# A nanobody against a bacterial SAM-dependent methyltransferase

The binder covers a largely hydrophobic surface of a bacterial SAM-dependent methyltransferase, where strands meet a helix and neighboring loops. Every structure, gain, loss and tie described here is a computational estimate, not a measurement.

Target sequence: MERRGHLLIQTLHPHVACGDAPYVDGWREGSWAGFDTAFSDPAPWYFRTLESWVKLLGDSGFRLDALLEPLHPVTGKPASLLLAAQLT

Starting nanobody: QVQLQESGGGLVQAGGSLRLSCAASAASFRIYVMGWYRQAPGKERAAAAAAGSDGDTRAADSVKGRFTISRDNAKNTVYLQMNSLKPEDTAVYYCAASLYGSGGRLYWGQGTQVTVSS

A model of the two together, with the target as the first chain:
């Protein structure tokens, strides 16, 4: 099998990214003007729940090989999400 | 990991229409949020429209009703249909892709020039 079937995703854990908003897929606030500070995302971004991430990969023809939830060193709660998948 | 190539830019008269295309090279196009951004002379790059992985779309207020984003997951292509063009729409238009989460990386195309003459 070539490396071409492999996908590695690293993102902010959905629990962290969701904050206090309802835990459902959808567009989240961003800037459409593009005149932002260095750390502002100038575009809207699309939130996915953990369940939705897994379903998206499966519906896209991937087998999920690993799902890791690295913890925040201070709070002990999930901070990141790592998904390793292979195209089937 | 994602390579994007825009096409379809050019010179067009005010009131006219233009359709931009963006071909994507990715392991799975469907997992990306796709967007069109534009940068007018002397301005920062700004989002014009975006299409979610499930087909949900949004457009900036300045182009709402005039620009329509669409995507063809089978062809790994995203489109921007631009109608009722105005001189202020003159800009370099960039295709962008993101695996969306807070602080996620954007992958950019080279850009295509759109010039709207009065």
């Amino acid at each position: 099998m070539e490396r071409r079937g492999h996908l590695l995703i690293q993102t902010l854990h959905p629990h962290v990214a969701c904050g206090d908003a309802p835990y459902v897929d959808g567009w989240r606030e961003g800037s459409w003007a593009g005149f932002d500070t260095a750390f502002s995302d100038p575009a809207p971004w699309y939130f996915r729940t953990l369940e939705s991430w897994v379903k998206l990969l499966g519906d896209s023809g991937f087998r999920l090989d690993a799902l890791l939830e690295p913890l925040h060193p201070v709070t002990g709660k999930p901070a990141s999400l790592l998904l390793a998948a292979q195209l089937t | 990991q994602v390579q994007l190539q825009e096409s379809g830019g050019g010179l067009v008269q005010a009131g006219g229409s233009l359709r931009l295309s963006c071909a994507a090279s990715a392991a799975s196009f469907r997992i990306y949020v796709m967007g069109w951004y534009r940068q007018a002379p002397g301005k920062e790059r700004a989002a014009a429209a975006a299409a979610g992985s499930d087909g949900d779309t949004r457009a900036a207020d300045s182009v709402k009703g005039r620009f329509t984003i669409s995507r063809d997951n089978a062809k790994n292509t995203v489109y921007l249909q631009m109608n009722s063009l105005k001189p202020e729409d003159t800009a370099v238009y960039y295709c962008a892709a993101s695996l969306y989460g807070s602080g996620g990386r954007l992958y950019w195309g080279q850009g295509t020039q759109v010039t709207v003459s009065s």

Numbering is sequential along each chain and follows no antibody scheme. Of the nanobody's binding loops, CDR1 initially lies against the target's L7, L56 and F62, CDR2 against W27, P44 and R48, and CDR3 against I9, W45 and W53. Each candidate is made from and compared with the incumbent, the best design so far.

## 1. Positions 56, 100 and 102

Changing D to K at position 56 (CDR2), with Y to K at position 100 and S to G at position 102 (CDR3), is predicted to be harmful. In the incumbent, D56 meets the target's W27, Y100 rests on its W45, and S102 grazes its L12 and W45. Lysines may suit these aromatic surroundings poorly, but the candidate cannot be placed reliably.

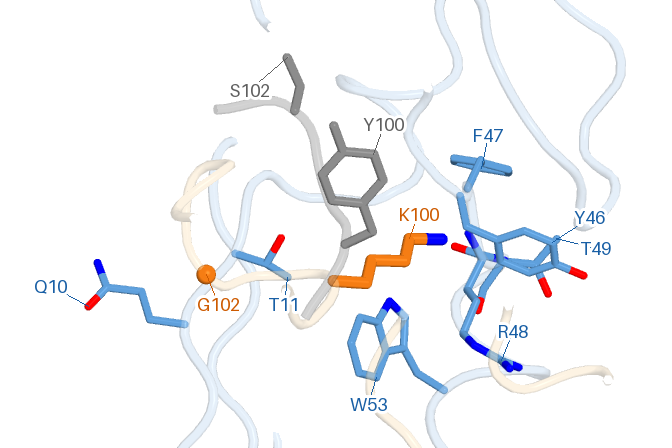
Y to K at position 100 and S to G at position 102, overlaid on the earlier pose near target Y46 and R48, with old side chains gray, new ones orange and target residues blue. Here and below, any dashes link polar atoms that lie close in one sampled model; the text counts only contacts that most of the models share.

## 2. Positions 31, 100 and 102

This candidate combines I to S at position 31 (CDR1), Y to F at position 100 and S to W at position 102, and ranks far lower. Serine gives up the hydrocarbon that meets the target's L7 and L56, while tryptophan adds bulk near its W45. The pose is uncertain, so neither explanation can be checked.

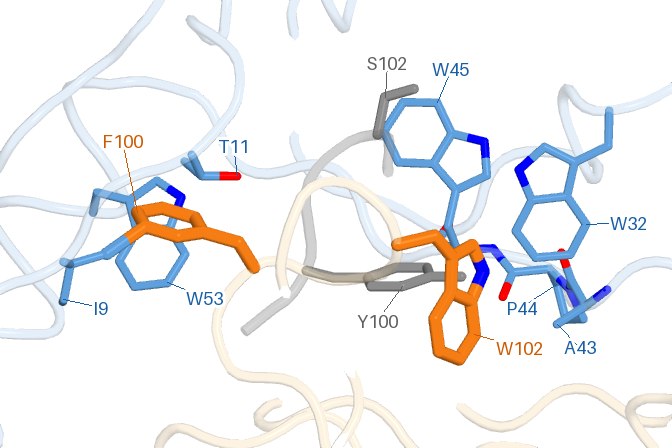
Y to F at position 100 and S to W at position 102, with target P44 and W45.

## 3. Positions 99 and 100

With L to K at position 99 and Y to K at position 100, both in CDR3, the design underperforms in silico. The original residues cover the target's I9, W53 and W45. Burying charges there is plausibly costly, though no dependable pose emerges.

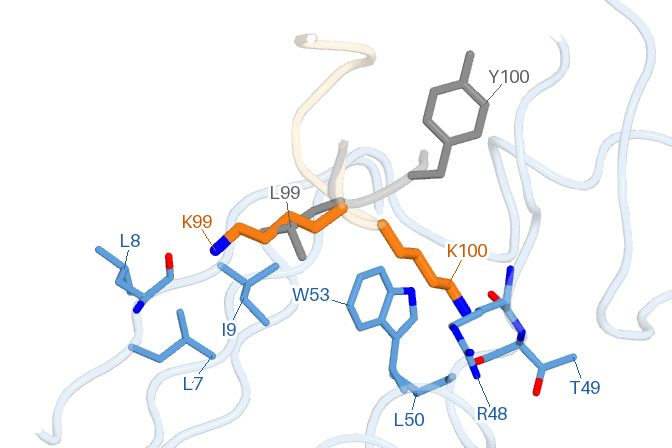
L to K at position 99 and Y to K at position 100, overlaid on the earlier pose near target I9 and W53.

## 4. Positions 56 and 100

D to W at position 56 plus Y to F at position 100 is computed to be unfavorable. A large ring replaces the small acid beside the target's W27, and the ring on its W45 loses a hydroxyl. Without a trustworthy pose, the cause stays open.

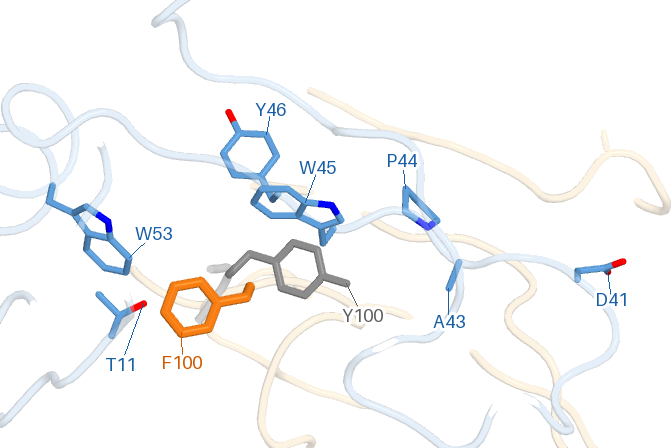
Y to F at position 100, with target W45 and Y46.

## 5. Positions 50, 58 and 99

Together, A to G at position 50 and R to H at position 58 (CDR2) with L to F at position 99 are predicted to be helpful. G50 draws back from the target's W27, H58 keeps arginine's contacts with W27 and P44, and F99 reaches L7 as well as I9 and W53. The pose shifts: binder D56 gains a backbone hydrogen bond to target W27, while binder Y100 leaves W45.

The larger ring may fill the hydrophobic patch better, but credit cannot be divided. All three mutations enter the incumbent.

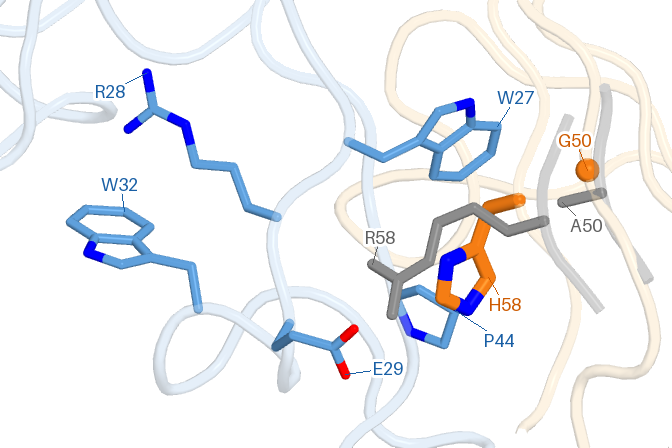
R to H at position 58 and A to G at position 50, with target W27 and P44.

## 6. Positions 33 and 56

The pairing of V to S at position 33 (CDR1) and D to Y at position 56 ranks far lower. Binder V33 sits against the target's W27 and Y46, and D56 now hydrogen-bonds to both. Losing the valine's nonpolar surface or the carboxylate could matter, but the new binding mode is unresolved.

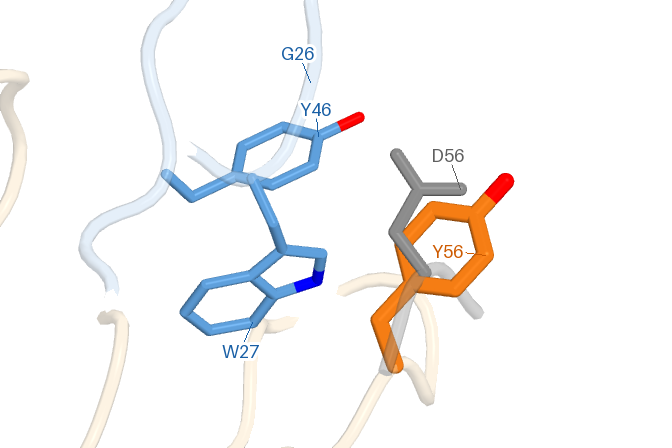
D to Y at position 56, with target W27 and Y46.

## 7. Position 50

On its own, G to T at position 50 is computed to be unfavorable. Threonine contacts the target's W27 more fully, yet binder V33 loses target Y46 and binder R30 loses its hydrogen bond to the backbone of target D59. The branched side chain probably nudges the nanobody out of place.

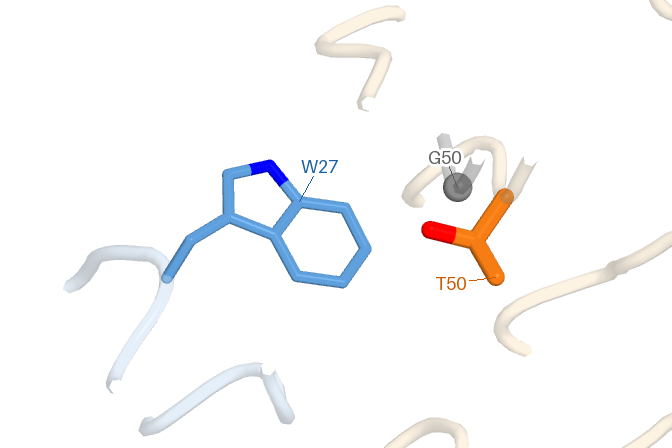
G to T at position 50, with target W27.

## 8. Positions 52 and 102

A candidate carrying G to L at position 52 (CDR2) and S to H at position 102 underperforms in silico. Leucine meets the target's W27 and Y46, where glycine only brushed W27. Histidine exchanges serine's hydrogen bonds with target P44 for contact with S31 and W45. The binder's V33 and R30 lose the same contacts as in candidate 7, suggesting that added bulk again disturbs the fit.

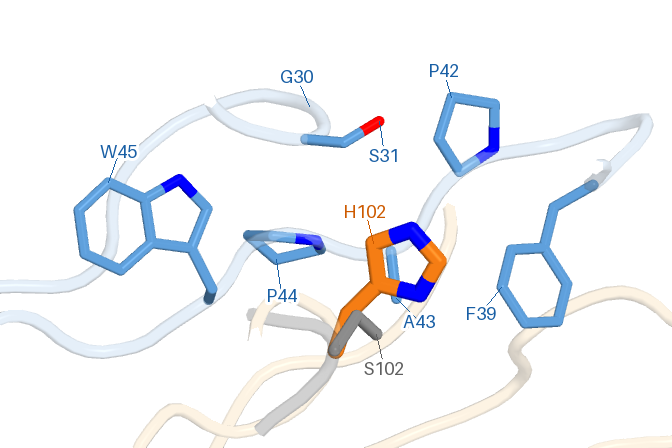
S to H at position 102, with target S31, P44 and W45.

## 9. Positions 28 and 104

Introducing S to I at position 28 (CDR1) and G to L at position 104 (CDR3) is predicted to be harmful. Isoleucine stays on the target's F62 but drops serine's hydrogen bonds to E2, a possible cause. Leucine merely swaps glancing contact with target F35 and D36 for a similar touch on W32.

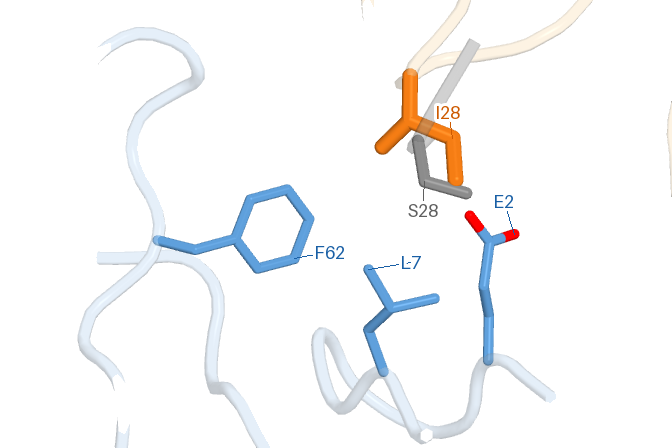
S to I at position 28, with target E2 and F62.

## 10. Positions 31 and 102

I to V at position 31 with S to A at position 102 is predicted to be harmless, ranking about level, and is not carried forward. Valine keeps the target's L7 and L57 but loses L56 and F62. Alanine keeps target A43 without the hydrogen bonds to P44, so those bonds appear dispensable.

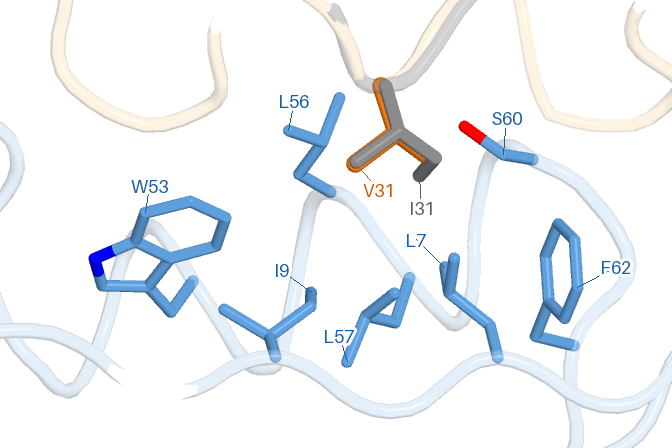
I to V at position 31, with target L7, L56, L57 and F62.

## 11. Positions 33 and 53

The design ranks far lower with V to W at position 33 and S to N at position 53 (CDR2). Tryptophan may be too large for valine's place against the target's W27 and Y46, and asparagine could upset serine's hydrogen bond to R48. The model cannot settle on a pose.

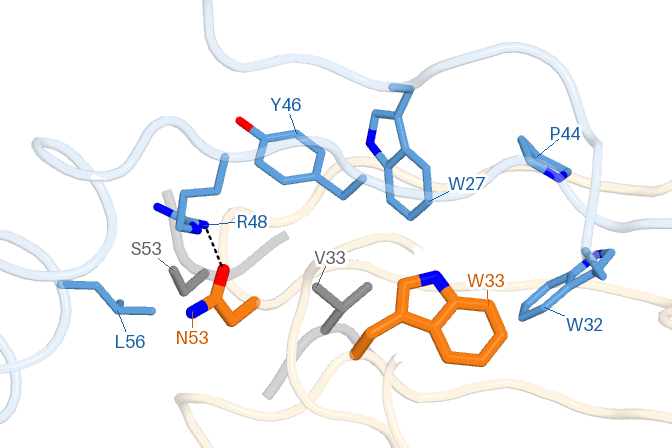
V to W at position 33 and S to N at position 53, with target W27, Y46 and R48.

## 12. Position 54

D to P at position 54 (CDR2) outperforms the incumbent in silico and is kept. The aspartate forms a salt bridge with the target's R48 but also lies near its like-charged D25. Proline makes no lasting target contact, while binder S53 gains a hydrogen bond to target Y46. Relieved repulsion or a stiffer loop may outweigh the lost salt bridge.

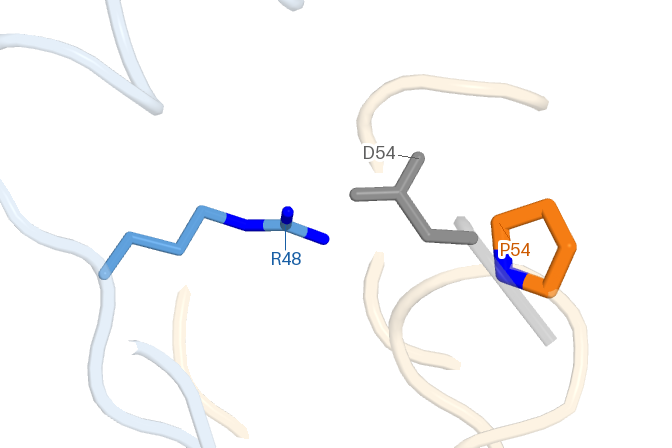
D to P at position 54, with target R48.

## 13. Positions 27 and 33

In CDR1, A to E at position 27 with V to F at position 33 is computed to be strongly unfavorable. Glutamate brings negative charge to a site skimming the target's E2 and L87, and phenylalanine may crowd its W27 and Y46. No credible pose is available to separate these effects.

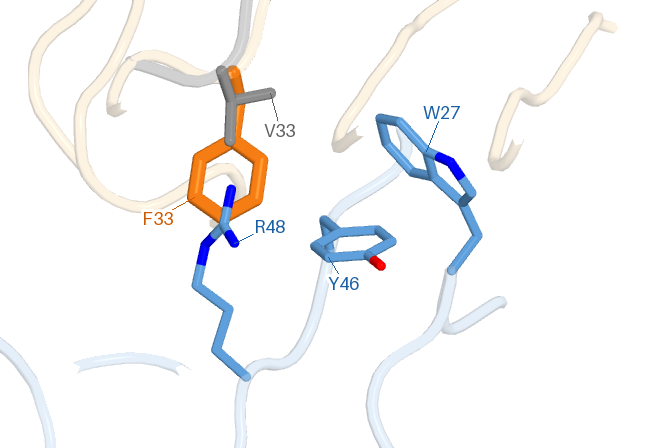
V to F at position 33, with target W27 and Y46.

## 14. Positions 100 and 102

Combining Y to M at position 100 and S to D at position 102 ranks higher, giving a new incumbent. Methionine loses tyrosine's hydrogen bond to the backbone of target Q10, keeps T11 and the backbone pairing with Y46, and adds W45. Aspartate gives up serine's bonds to target P44 and makes only faint contact. A flexible nonpolar chain may fit better beside W45, though neither mutation is tested alone.

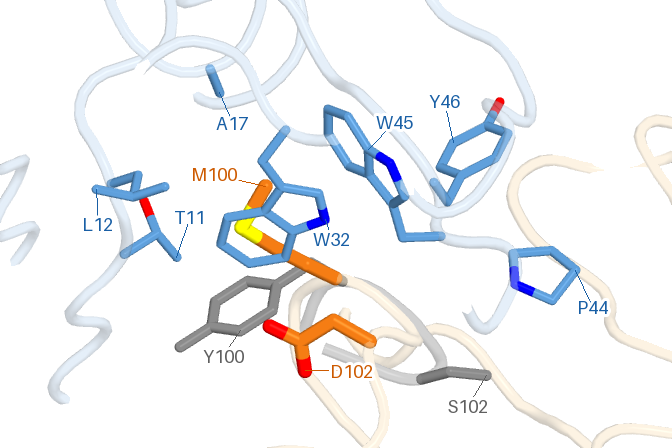
Y to M at position 100 and S to D at position 102, with target T11, P44, W45 and Y46.

## 15. Positions 28 and 101

S to K at position 28 alongside G to R at position 101 (CDR3) is predicted to be very harmful. Lysine abandons the target's E2, despite their opposite charges, and bonds to the backbone of S60. Arginine lies on target W45, which glycine scarcely reached, and binder M100 loses its backbone pairing with target Y46. Either long side chain could be displacing its loop.

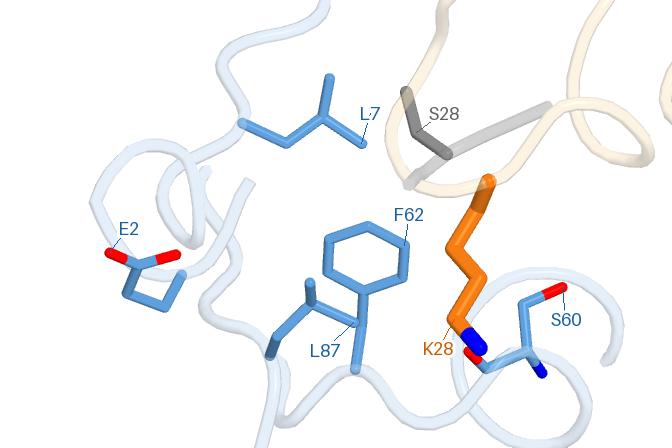
S to K at position 28, with target E2, S60 and F62.

## 16. Position 56

The single mutation D to L at position 56 underperforms in silico by a wide margin. Leucine retains the backbone bond to the target's W27 and the contact with Y46, but cannot hydrogen-bond to Y46 as aspartate does. Binder I31 also loses target L57. The similar size of the two side chains points to polarity as the missing feature.

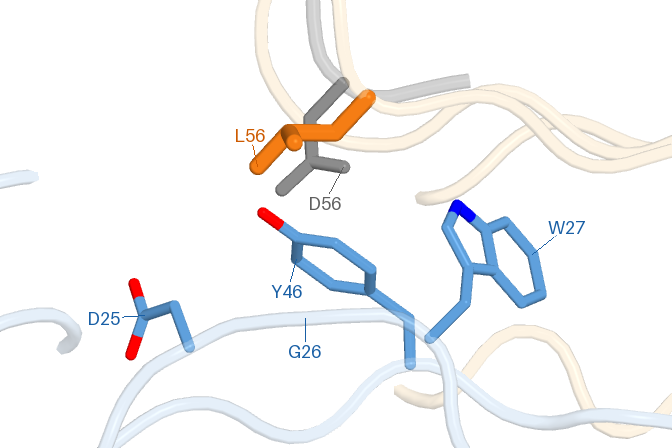
D to L at position 56, with target W27 and Y46.

## 17. Positions 30 and 56

R to L at position 30 (CDR1) with D to M at position 56 ranks far lower. Leucine trades arginine's bond to the backbone of target D59 and contact with S60 for contact with target L56. Methionine still touches target Y46 but bonds to neither it nor W27. Nonpolar contact seems a poor substitute for these bonds.

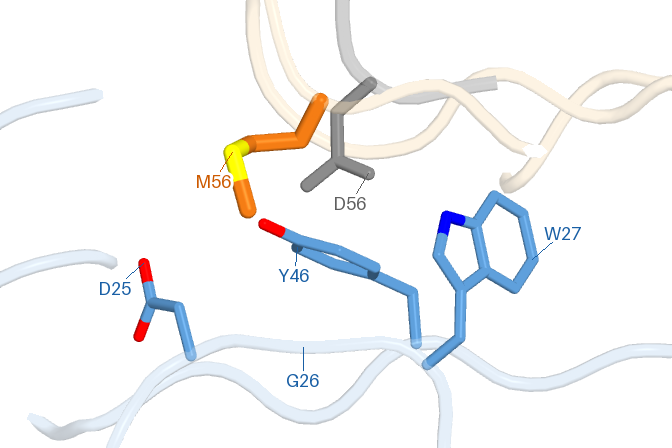
D to M at position 56, with target W27 and Y46.

## 18. Position 99

F to H at position 99 is computed to be unfavorable. The smaller, more polar ring only grazes the target's L7, I9 and W53, which phenylalanine covers. The pose shifts, and binder S28, I31 and M100 each lose contact with a partner, suggesting that F99 seats the wider interface.

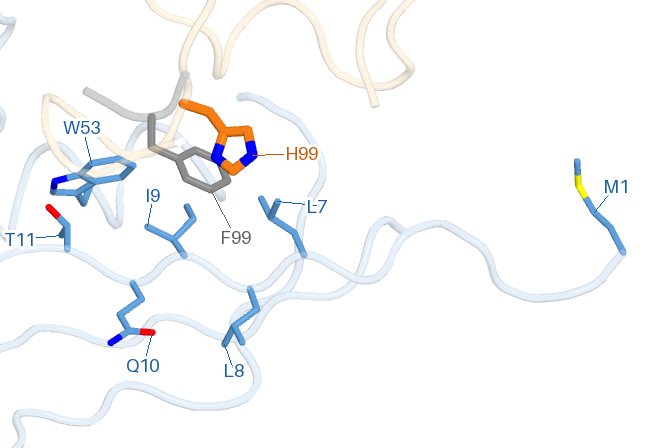
F to H at position 99, with target L7, I9 and W53.

## 19. Positions 28 and 30

With S to R at position 28 and R to Y at position 30, the candidate ranks far lower. Like lysine before it, arginine leaves the target's E2 for the backbone of S60. Tyrosine stays on S60 but lacks the bond to the backbone of target D59. Losing these CDR1 attachments plausibly explains the drop.

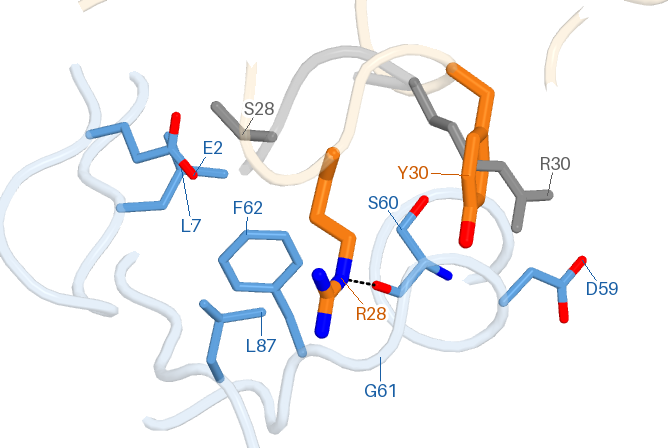
S to R at position 28 and R to Y at position 30, with target E2, D59 and S60.

## The resulting design

The best design is candidate 14, which carries G50, P54, H58, F99, M100 and D102. It ranks far above the start, and its predicted interface is moderately confident.

Final sequence: QVQLQESGGGLVQAGGSLRLSCAASAASFRIYVMGWYRQAPGKERAAAAGAGSPGDTHAADSVKGRFTISRDNAKNTVYLQMNSLKPEDTAVYYCAASFMGDGGRLYWGQGTQVTVSS

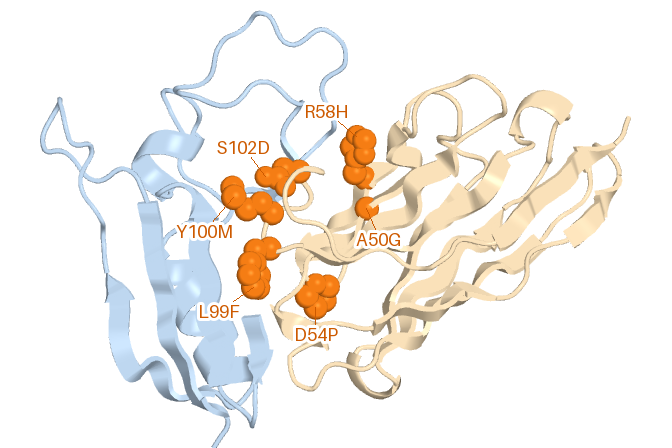
The final complex, with the target pale blue, the binder pale orange and side chains that differ from the start as orange spheres.

## What this target wants

The predictions favor a hydrophobic center: a large nonpolar ring at binder position 99 over the target's L7, I9 and W53, methionine at 100 beside T11 and W45, and isoleucine or valine at 31 against L7 and L57. Around the target's W27, they favor valine at 33, glycine at 50 and 52, and histidine at 58.

Hydrogen bonds secure the modelled edges: binder S28 to target E2, R30 to the backbone of D59, S53 to Y46 and R48, and D56 to W27 and Y46. Proline is preferred to aspartate at 54, and 102 appears not to need serine.

Single mutations argue most directly against a nonpolar residue at 56, a polar ring at 99 and a branched side chain at 50. Combined mutations also caution against replacing S28, R30 or V33, and against lysine at 99 or 100.